# Shaping a nanobody against a plant dUTPase

The surface this nanobody covers combines exposed hydrophobic side chains on strands with neighboring loops that carry glycines, a tyrosine and acidic residues. It belongs to deoxyuridine 5'-triphosphate nucleotidohydrolase (dUTPase) from Pentapetalae.

Target sequence: MVSFFFFTIICYHCILRSAAETKVPARGKALVPTDLSIAIPEGTYARIAPRSGLAWKHSMDVGAGVIDADYRGPVGVILFNHSDVDFVVKVGDRIAQLIIEKIVTPDVLEVENLDSTVRGEGGFGSTGV

Starting nanobody: QLQLVESGGGLVQPGGSLRLSCEASGSTDNILLTAWYRQAPGKQRELVAWITDGDLIKYADSVKGRFTISRDNAKNTVYLQMNSLRPEDTAIYYCAAMQALGDRRYFHWGKGTPVTVSS

In silico complex, binder last:
Amino acid sequence: MVSFFFFTIICYHCILRSAAETKVPARGKALVPTDLSIAIPEGTYARIAPRSGLAWKHSMDVGAGVIDADYRGPVGVILFNHSDVDFVVKVGDRIAQLIIEKIVTPDVLEVENLDSTVRGEGGFGSTGV
Amino acid sequence: QLQLVESGGGLVQPGGSLRLSCEASGSTDNILLTAWYRQAPGKQRELVAWITDGDLIKYADSVKGRFTISRDNAKNTVYLQMNSLRPEDTAIYYCAAMQALGDRRYFHWGKGTPVTVSS
């Protein structure tokens, strides 16, 4: 089943669940697939973030968590295992959070100098110094 | 750019077999998952099977026991062995791959290879 969601940030959190039993090797990594593909609003991106319980209890970390607004492939969670024991993800396990965030993506301008701000030149060696 | 080229489709009688190939070329680094999808006329594209770079495999329920996905890393090729084919397996079969390059994820599609199962 392919599910399209146009949604804003939900009040608690969006939980990603594993679609397959997956071993994350000790000191290694694995892609943990979900059964989810998403469409998110322009001006946002999706961030796959660790769950605090997996991070603390099992030393799980999430790598490469950015999903751009134009990505339409399946959502997969890259889990790193920072422990010395293999971790087995079961089907349906809650493996990550999905957070949709507003962003700005301005054009990049290369300049020789930055604008002055109240803190700016004071932080970089103010001319009054 | 990553390019995916499917081959091995064709016309086959019910109960027959075909082997599809998906050859990856170009920028083939960091392919995390390769999948086969299919789309029958008038239907939505559906997942058939995927294989990860760690050899984790999943099949759609409709093909379990009849189809086998496999990978040959030396040839940058993923196969779909389709046995006991049925008329409802008739579709265009697409190879797709998830790739992590730079700071972004990409999901690439091949152009598809048609499979017809008919008497």

Every structure and outcome here reflects a computed view of the interface, not a laboratory measurement. Numbering runs sequentially along each chain, without an antibody scheme. Swaps are always in the binder, and each design is built on and compared with the reference, the best design so far.

## Design 1

Q: In CDR3, M98 rests against target L31 and P74, and F107 against target Y71, G73 and P74. What does M98→L/F107→A do?

A: It comes out behind in the prediction, with no reliable pose. Losing the aromatic ring is a plausible cause, though either swap could contribute.

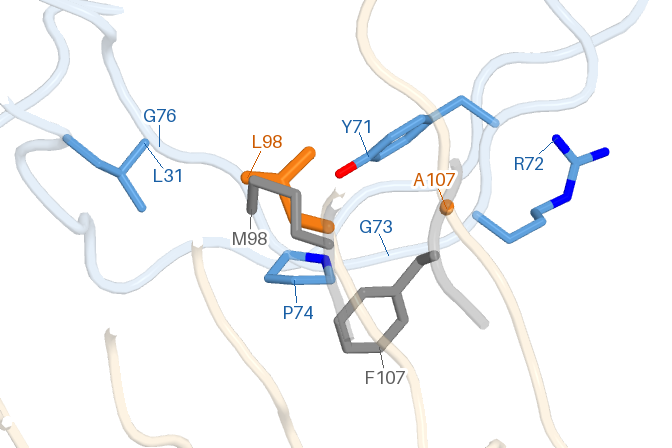
M98→L/F107→A near target L31, Y71 and P74, with old side chains gray, new ones orange and target residues blue. In every panel, a dashed line is a polar contact in that particular model; the description keeps to bonds found in a majority of the models.

## Design 2

Q: What if F107→W alone enlarges the ring lying on target Y71, G73 and P74?

A: The prediction is about level, so the reference stays. Tryptophan covers the same three residues, suggesting that either ring suits this patch.

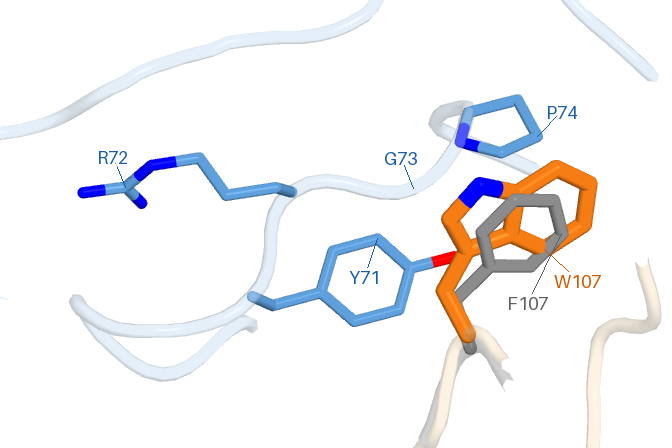
F107→W beside target Y71, G73 and P74.

## Design 3

Q: CDR1's L33 touches target L31, while CDR2's L56 meets target A20, T22 and P33. How does L33→W/L56→K fare?

A: It falls behind in the prediction and cannot be placed confidently. Added bulk or charge may disturb these largely nonpolar contacts.

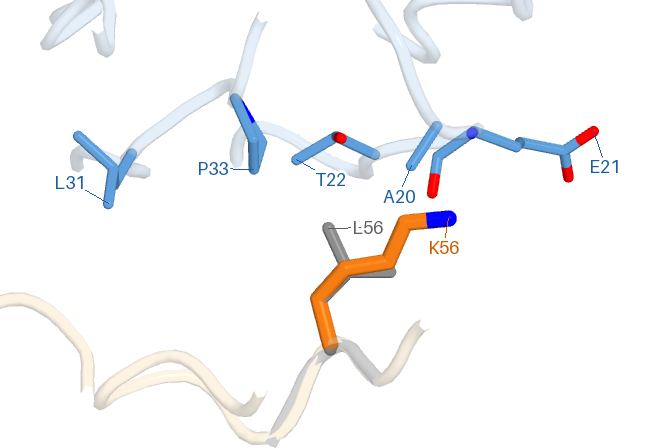
L56→K, laid onto the earlier design's pose, near target A20, T22 and P33.

## Design 4

Q: A100 in CDR3 has no consistent target contact. What comes of A100→V?

A: The design comes out roughly even and is not kept. Valine grazes target A64 and I78, while binder R105 loses its contact with I78, perhaps offsetting any gain.

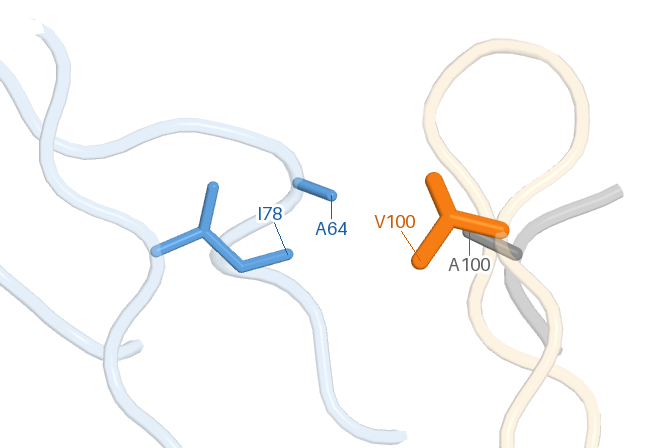
A100→V near target A64 and I78.

## Design 5

Q: CDR3's R105 hydrogen-bonds to the backbone of target A64 and G76 and leans on Y71 and I78. Binder F107 covers target Y71, G73 and P74. What follows from R105→Q/F107→W?

A: The pair comes out ahead in the prediction and becomes the reference. Q105 keeps both hydrogen bonds, pairs its backbone with target V66, and nestles against I67, Y71 and G76. W107 retains the old ring's contacts. Binder T52 now reaches target L31, binder M98 reaches target G76, and binder D103 bonds backbone to backbone with target G65.

Since F107→W alone is neutral, glutamine probably supplies the gain, its shorter, uncharged side chain perhaps letting CDR3 settle closer.

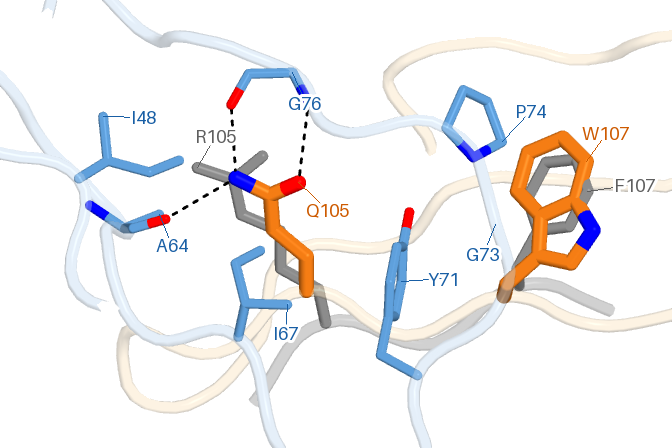
R105→Q/F107→W among target A64, I67, Y71, P74 and G76.

## Design 6

Q: Q105 now hydrogen-bonds to target A64, V66 and G76. Where does Q105→T leave the design?

A: Far behind in the prediction, without a dependable pose. Threonine is probably too short to span the site, and its branching may hinder backbone pairing.

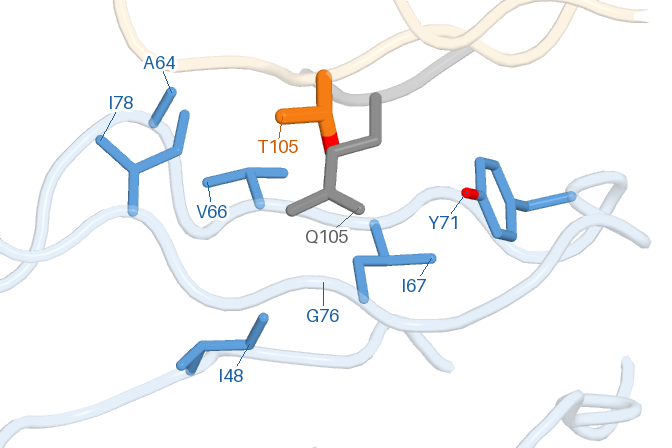
Q105→T amid target A64, V66, Y71 and G76.

## Design 7

Q: CDR2's D53 brushes target L31, and CDR3's R104 lies against target V66 and forms a salt bridge with D68. What about D53→P/R104→L?

A: The prediction puts it far behind, and no trustworthy pose emerges. Proline may distort CDR2, and leucine cannot form the salt bridge, but the effects are not separable.

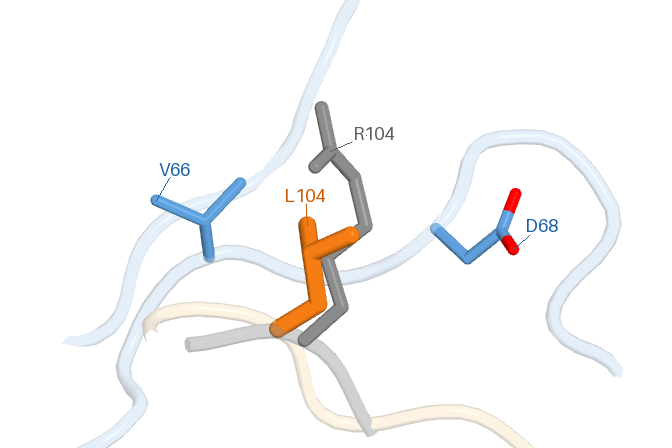
R104→L near target V66 and D68.

## Design 8

Q: T52 in CDR2 touches target L31, while R104 engages target V66 and D68. How does T52→I/R104→Y compare?

A: It comes out behind in the prediction. I52 adds target P33, and Y104 touches both old partners without the salt bridge. Binder M98 and Q105 lose packing against target G76, and Q105 against Y71 too, so CDR3 may sit less snugly.

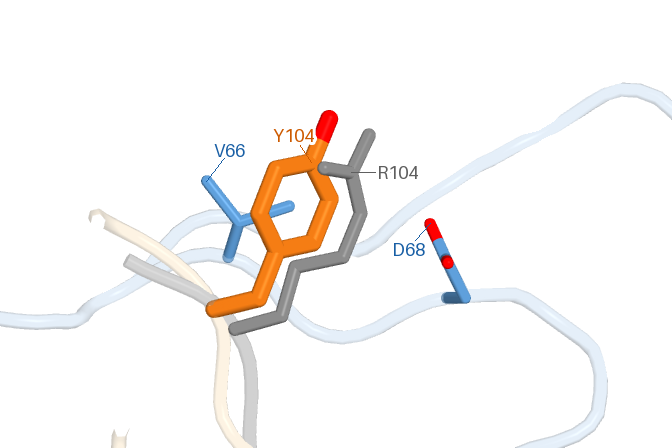
R104→Y beside target V66 and D68.

## Design 9

Q: CDR2's W50 rests on target P33 and hydrogen-bonds to D35, while R104 pairs with target D68. What happens with W50→I/R104→I?

A: In the prediction, it lands behind. I50 has no lasting contact, and I104 touches target V66 and D68 without charge pairing. Neighboring contacts are both gained and lost. Removing two polar links to target aspartates probably outweighs the gains.

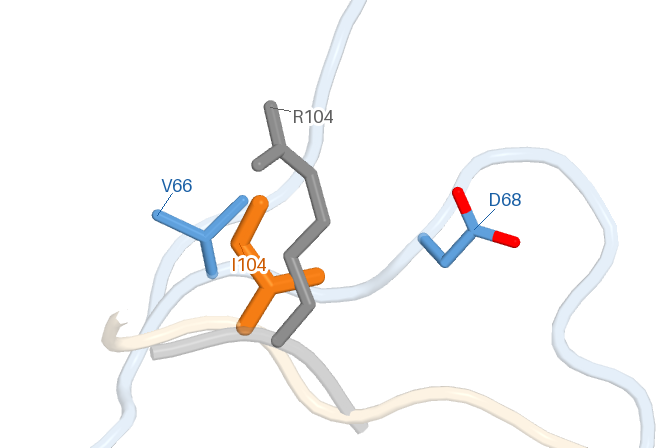
R104→I beside target V66 and D68.

## Design 10

Q: In the current reference, A100 skims target A64 and I78. What does A100→V do here?

A: It comes out ahead in the prediction and is carried forward. Valine now packs against target A64. The same swap is neutral in design 4, so the CDR3 changes from design 5 probably position the extra methyl groups more usefully.

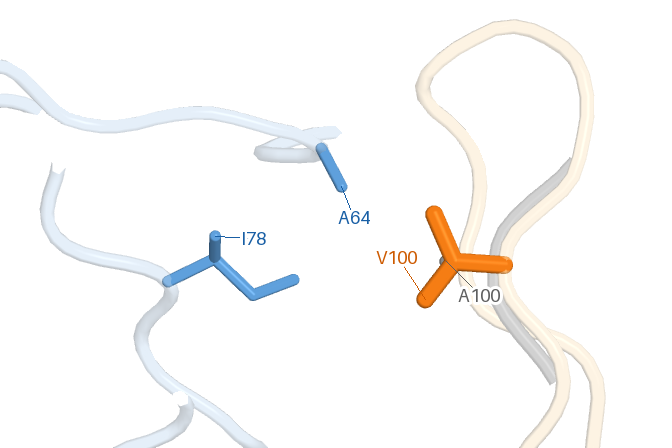
A100→V next to target A64 and I78.

## Design 11

Q: CDR1's L32 spans target L31 and I78, and CDR2's K58 forms a salt bridge with target D35. How does L32→V/K58→Y turn out?

A: It finishes behind in the prediction. V32 misses target I78, and Y58 only grazes target M1 and V2. Binder W50 loses its hydrogen bond, and binder M98 leaves target L31. Shorter reach and lost charge may both matter.

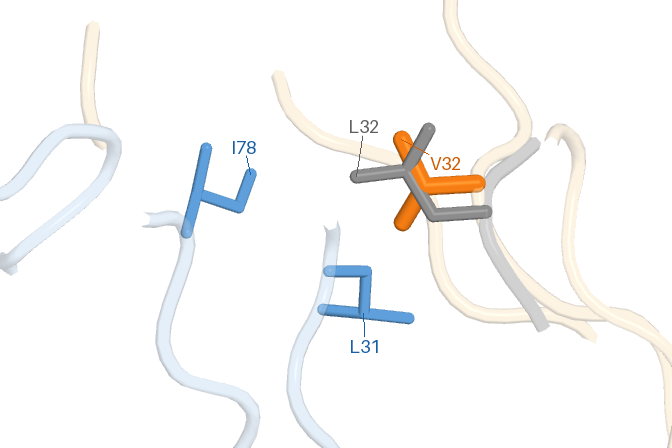
L32→V near target L31 and I78.

## Design 12

Q: Binder L33 sits against target L31, while CDR2's G54 has no regular partner. What is the effect of L33→M/G54→S?

A: This design comes out ahead in the prediction, and both swaps enter the reference. M33 still touches target L31, S54 gains no stable contact, and binder M98 loses target G76. The contacts do not explain the gain, and neither swap can be credited alone.

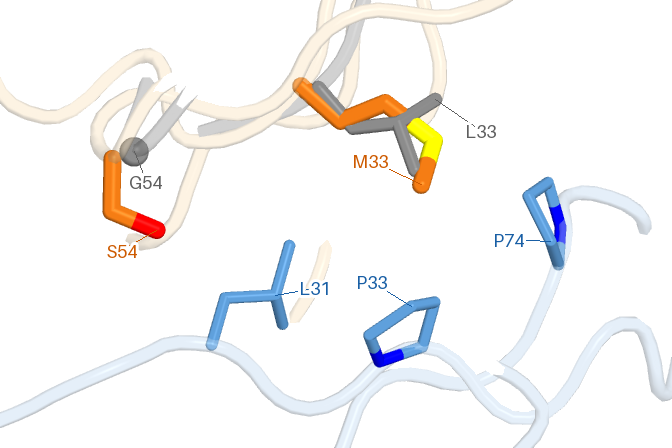
L33→M/G54→S with target L31, P33 and P74.

## Design 13

Q: W107 lies across target Y71, G73 and P74. What does W107→V change?

A: The design drops behind in the prediction. Both V107 and binder M98 lose target P74, although binder M33 picks it up, and Q105 stops packing against target G76. Valine seems too small to replace a ring here.

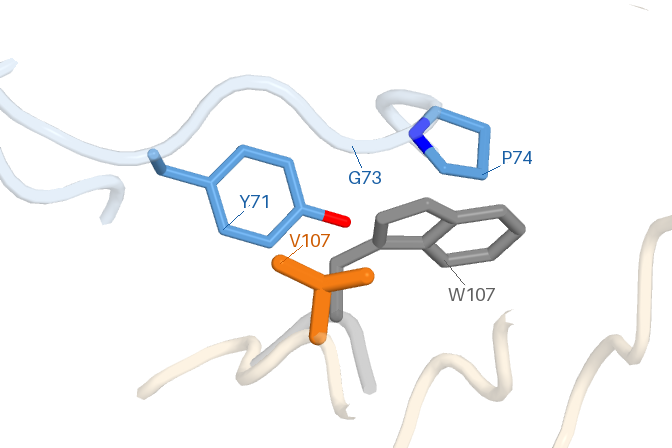
W107→V beside target Y71, G73 and P74.

## Design 14

Q: Q105 hydrogen-bonds to target A64, V66 and G76 and presses against I67, Y71 and G76. How does Q105→L fare?

A: It comes out behind in the prediction. Leucine keeps the backbone bond to target V66 and contact with I67 and Y71, but loses A64 and G76. Binder T52 and V100 also lose their packing. The site appears to favor a polar tip as well as reach.

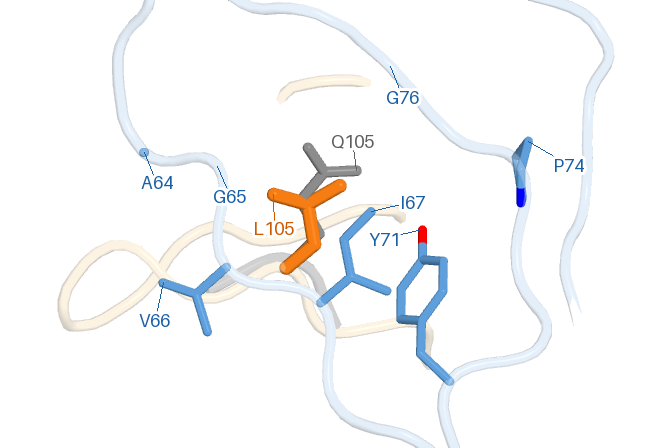
Q105→L among target A64, V66, I67, Y71 and G76.

## Design 15

Q: R104 pairs with target D68, and Q105 bridges target A64 and G76. What results from R104→N/Q105→L?

A: The design ends far behind in the prediction, with its placement uncertain. The drop exceeds that of Q105→L alone, suggesting that arginine makes its own contribution, probably through charge and length.

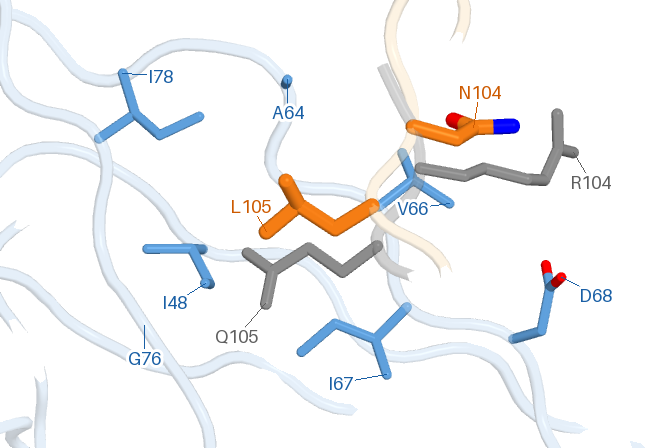
R104→N/Q105→L near target A64, V66, D68 and G76.

## Design 16

Q: K58 pairs with target D35, and M98 touches target L31 and P74. Where does K58→R/M98→I land?

A: Behind the reference in the prediction. R58 keeps the salt bridge and adds a hydrogen bond to the backbone of target A19, but I98 loses target L31. Binder W50, T52 and Q105 each lose an interaction too, so shape may matter even when chemistry is conserved.

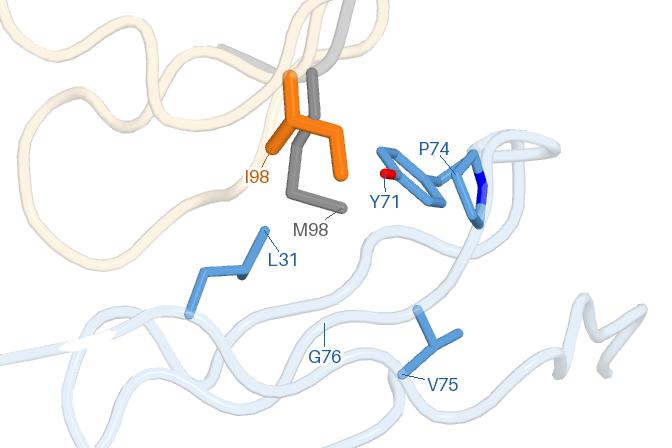
M98→I near target L31, P74 and G76.

## Design 17

Q: CDR3's D103 touches target A64 and hydrogen-bonds along the backbone from A64 to V66, while R104 pairs with target D68. What does D103→G/R104→F bring?

A: The prediction places it behind. G103 keeps only the backbone pairing with target G65 and V66, F104 touches target V66 and D68, and binder V100 gains target I78. Extra packing apparently cannot replace the lost hydrogen bonds and salt bridge.

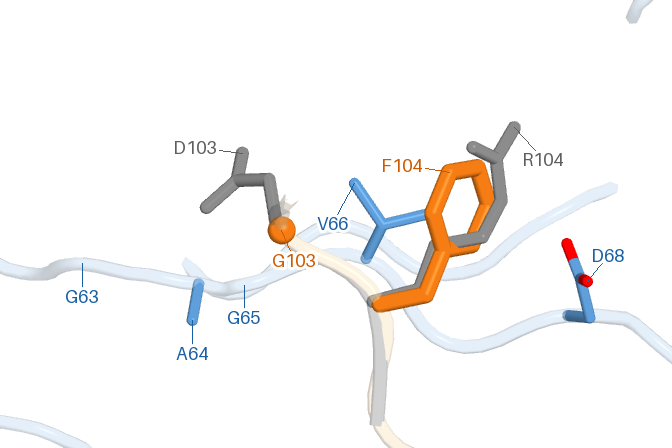
D103→G/R104→F along target A64, G65, V66 and D68.

## Design 18

Q: With W107 covering target Y71, G73 and P74, how does W107→Y compare?

A: It comes out about level in the prediction, so tryptophan stays. Tyrosine makes the same contacts, suggesting that having an aromatic face matters more than which one.

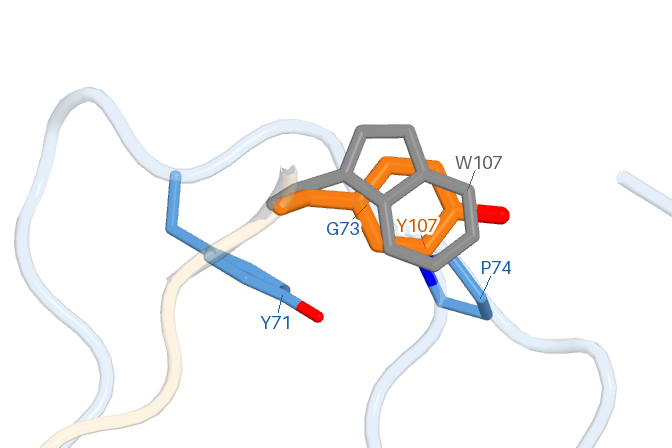
W107→Y against target Y71, G73 and P74.

## What does this target want from a binder?

Design 12 is the overall best, carrying L33→M/G54→S/A100→V/R105→Q/F107→W. It comes out far ahead of the start in the prediction, with moderate confidence in its modelled interface.

Final sequence: QLQLVESGGGLVQPGGSLRLSCEASGSTDNILMTAWYRQAPGKQRELVAWITDSDLIKYADSVKGRFTISRDNAKNTVYLQMNSLRPEDTAIYYCAAMQVLGDRQYWHWGKGTPVTVSS

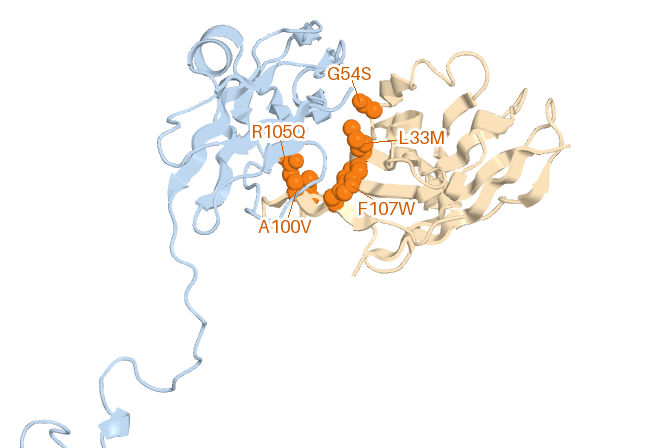
The whole final complex, with the target pale blue, the binder pale orange and side chains that differ from the start as orange spheres.

The predictions favor a CDR3 that hydrogen-bonds to the target backbone at A64 to V66 and G76. Glutamine at binder position 105 does best among the residues tried, with D103 bonding alongside. Around them, the predictions favor R104 facing target D68, an aromatic ring at 107 over target Y71, G73 and P74, and valine at 100 once Q105 and W107 are present.

Elsewhere, the favored design gathers hydrophobic L32, M33 and M98 around target L31, sets W50 and L56 on target P33, and offers positively charged K58 to target D35. These preferences, like those at 103 and 104, rest on paired swaps and are less certain.

The predictions argue against small side chains at 107, threonine or leucine at 105, and trading the partners of the target's aspartates for uncharged bulk.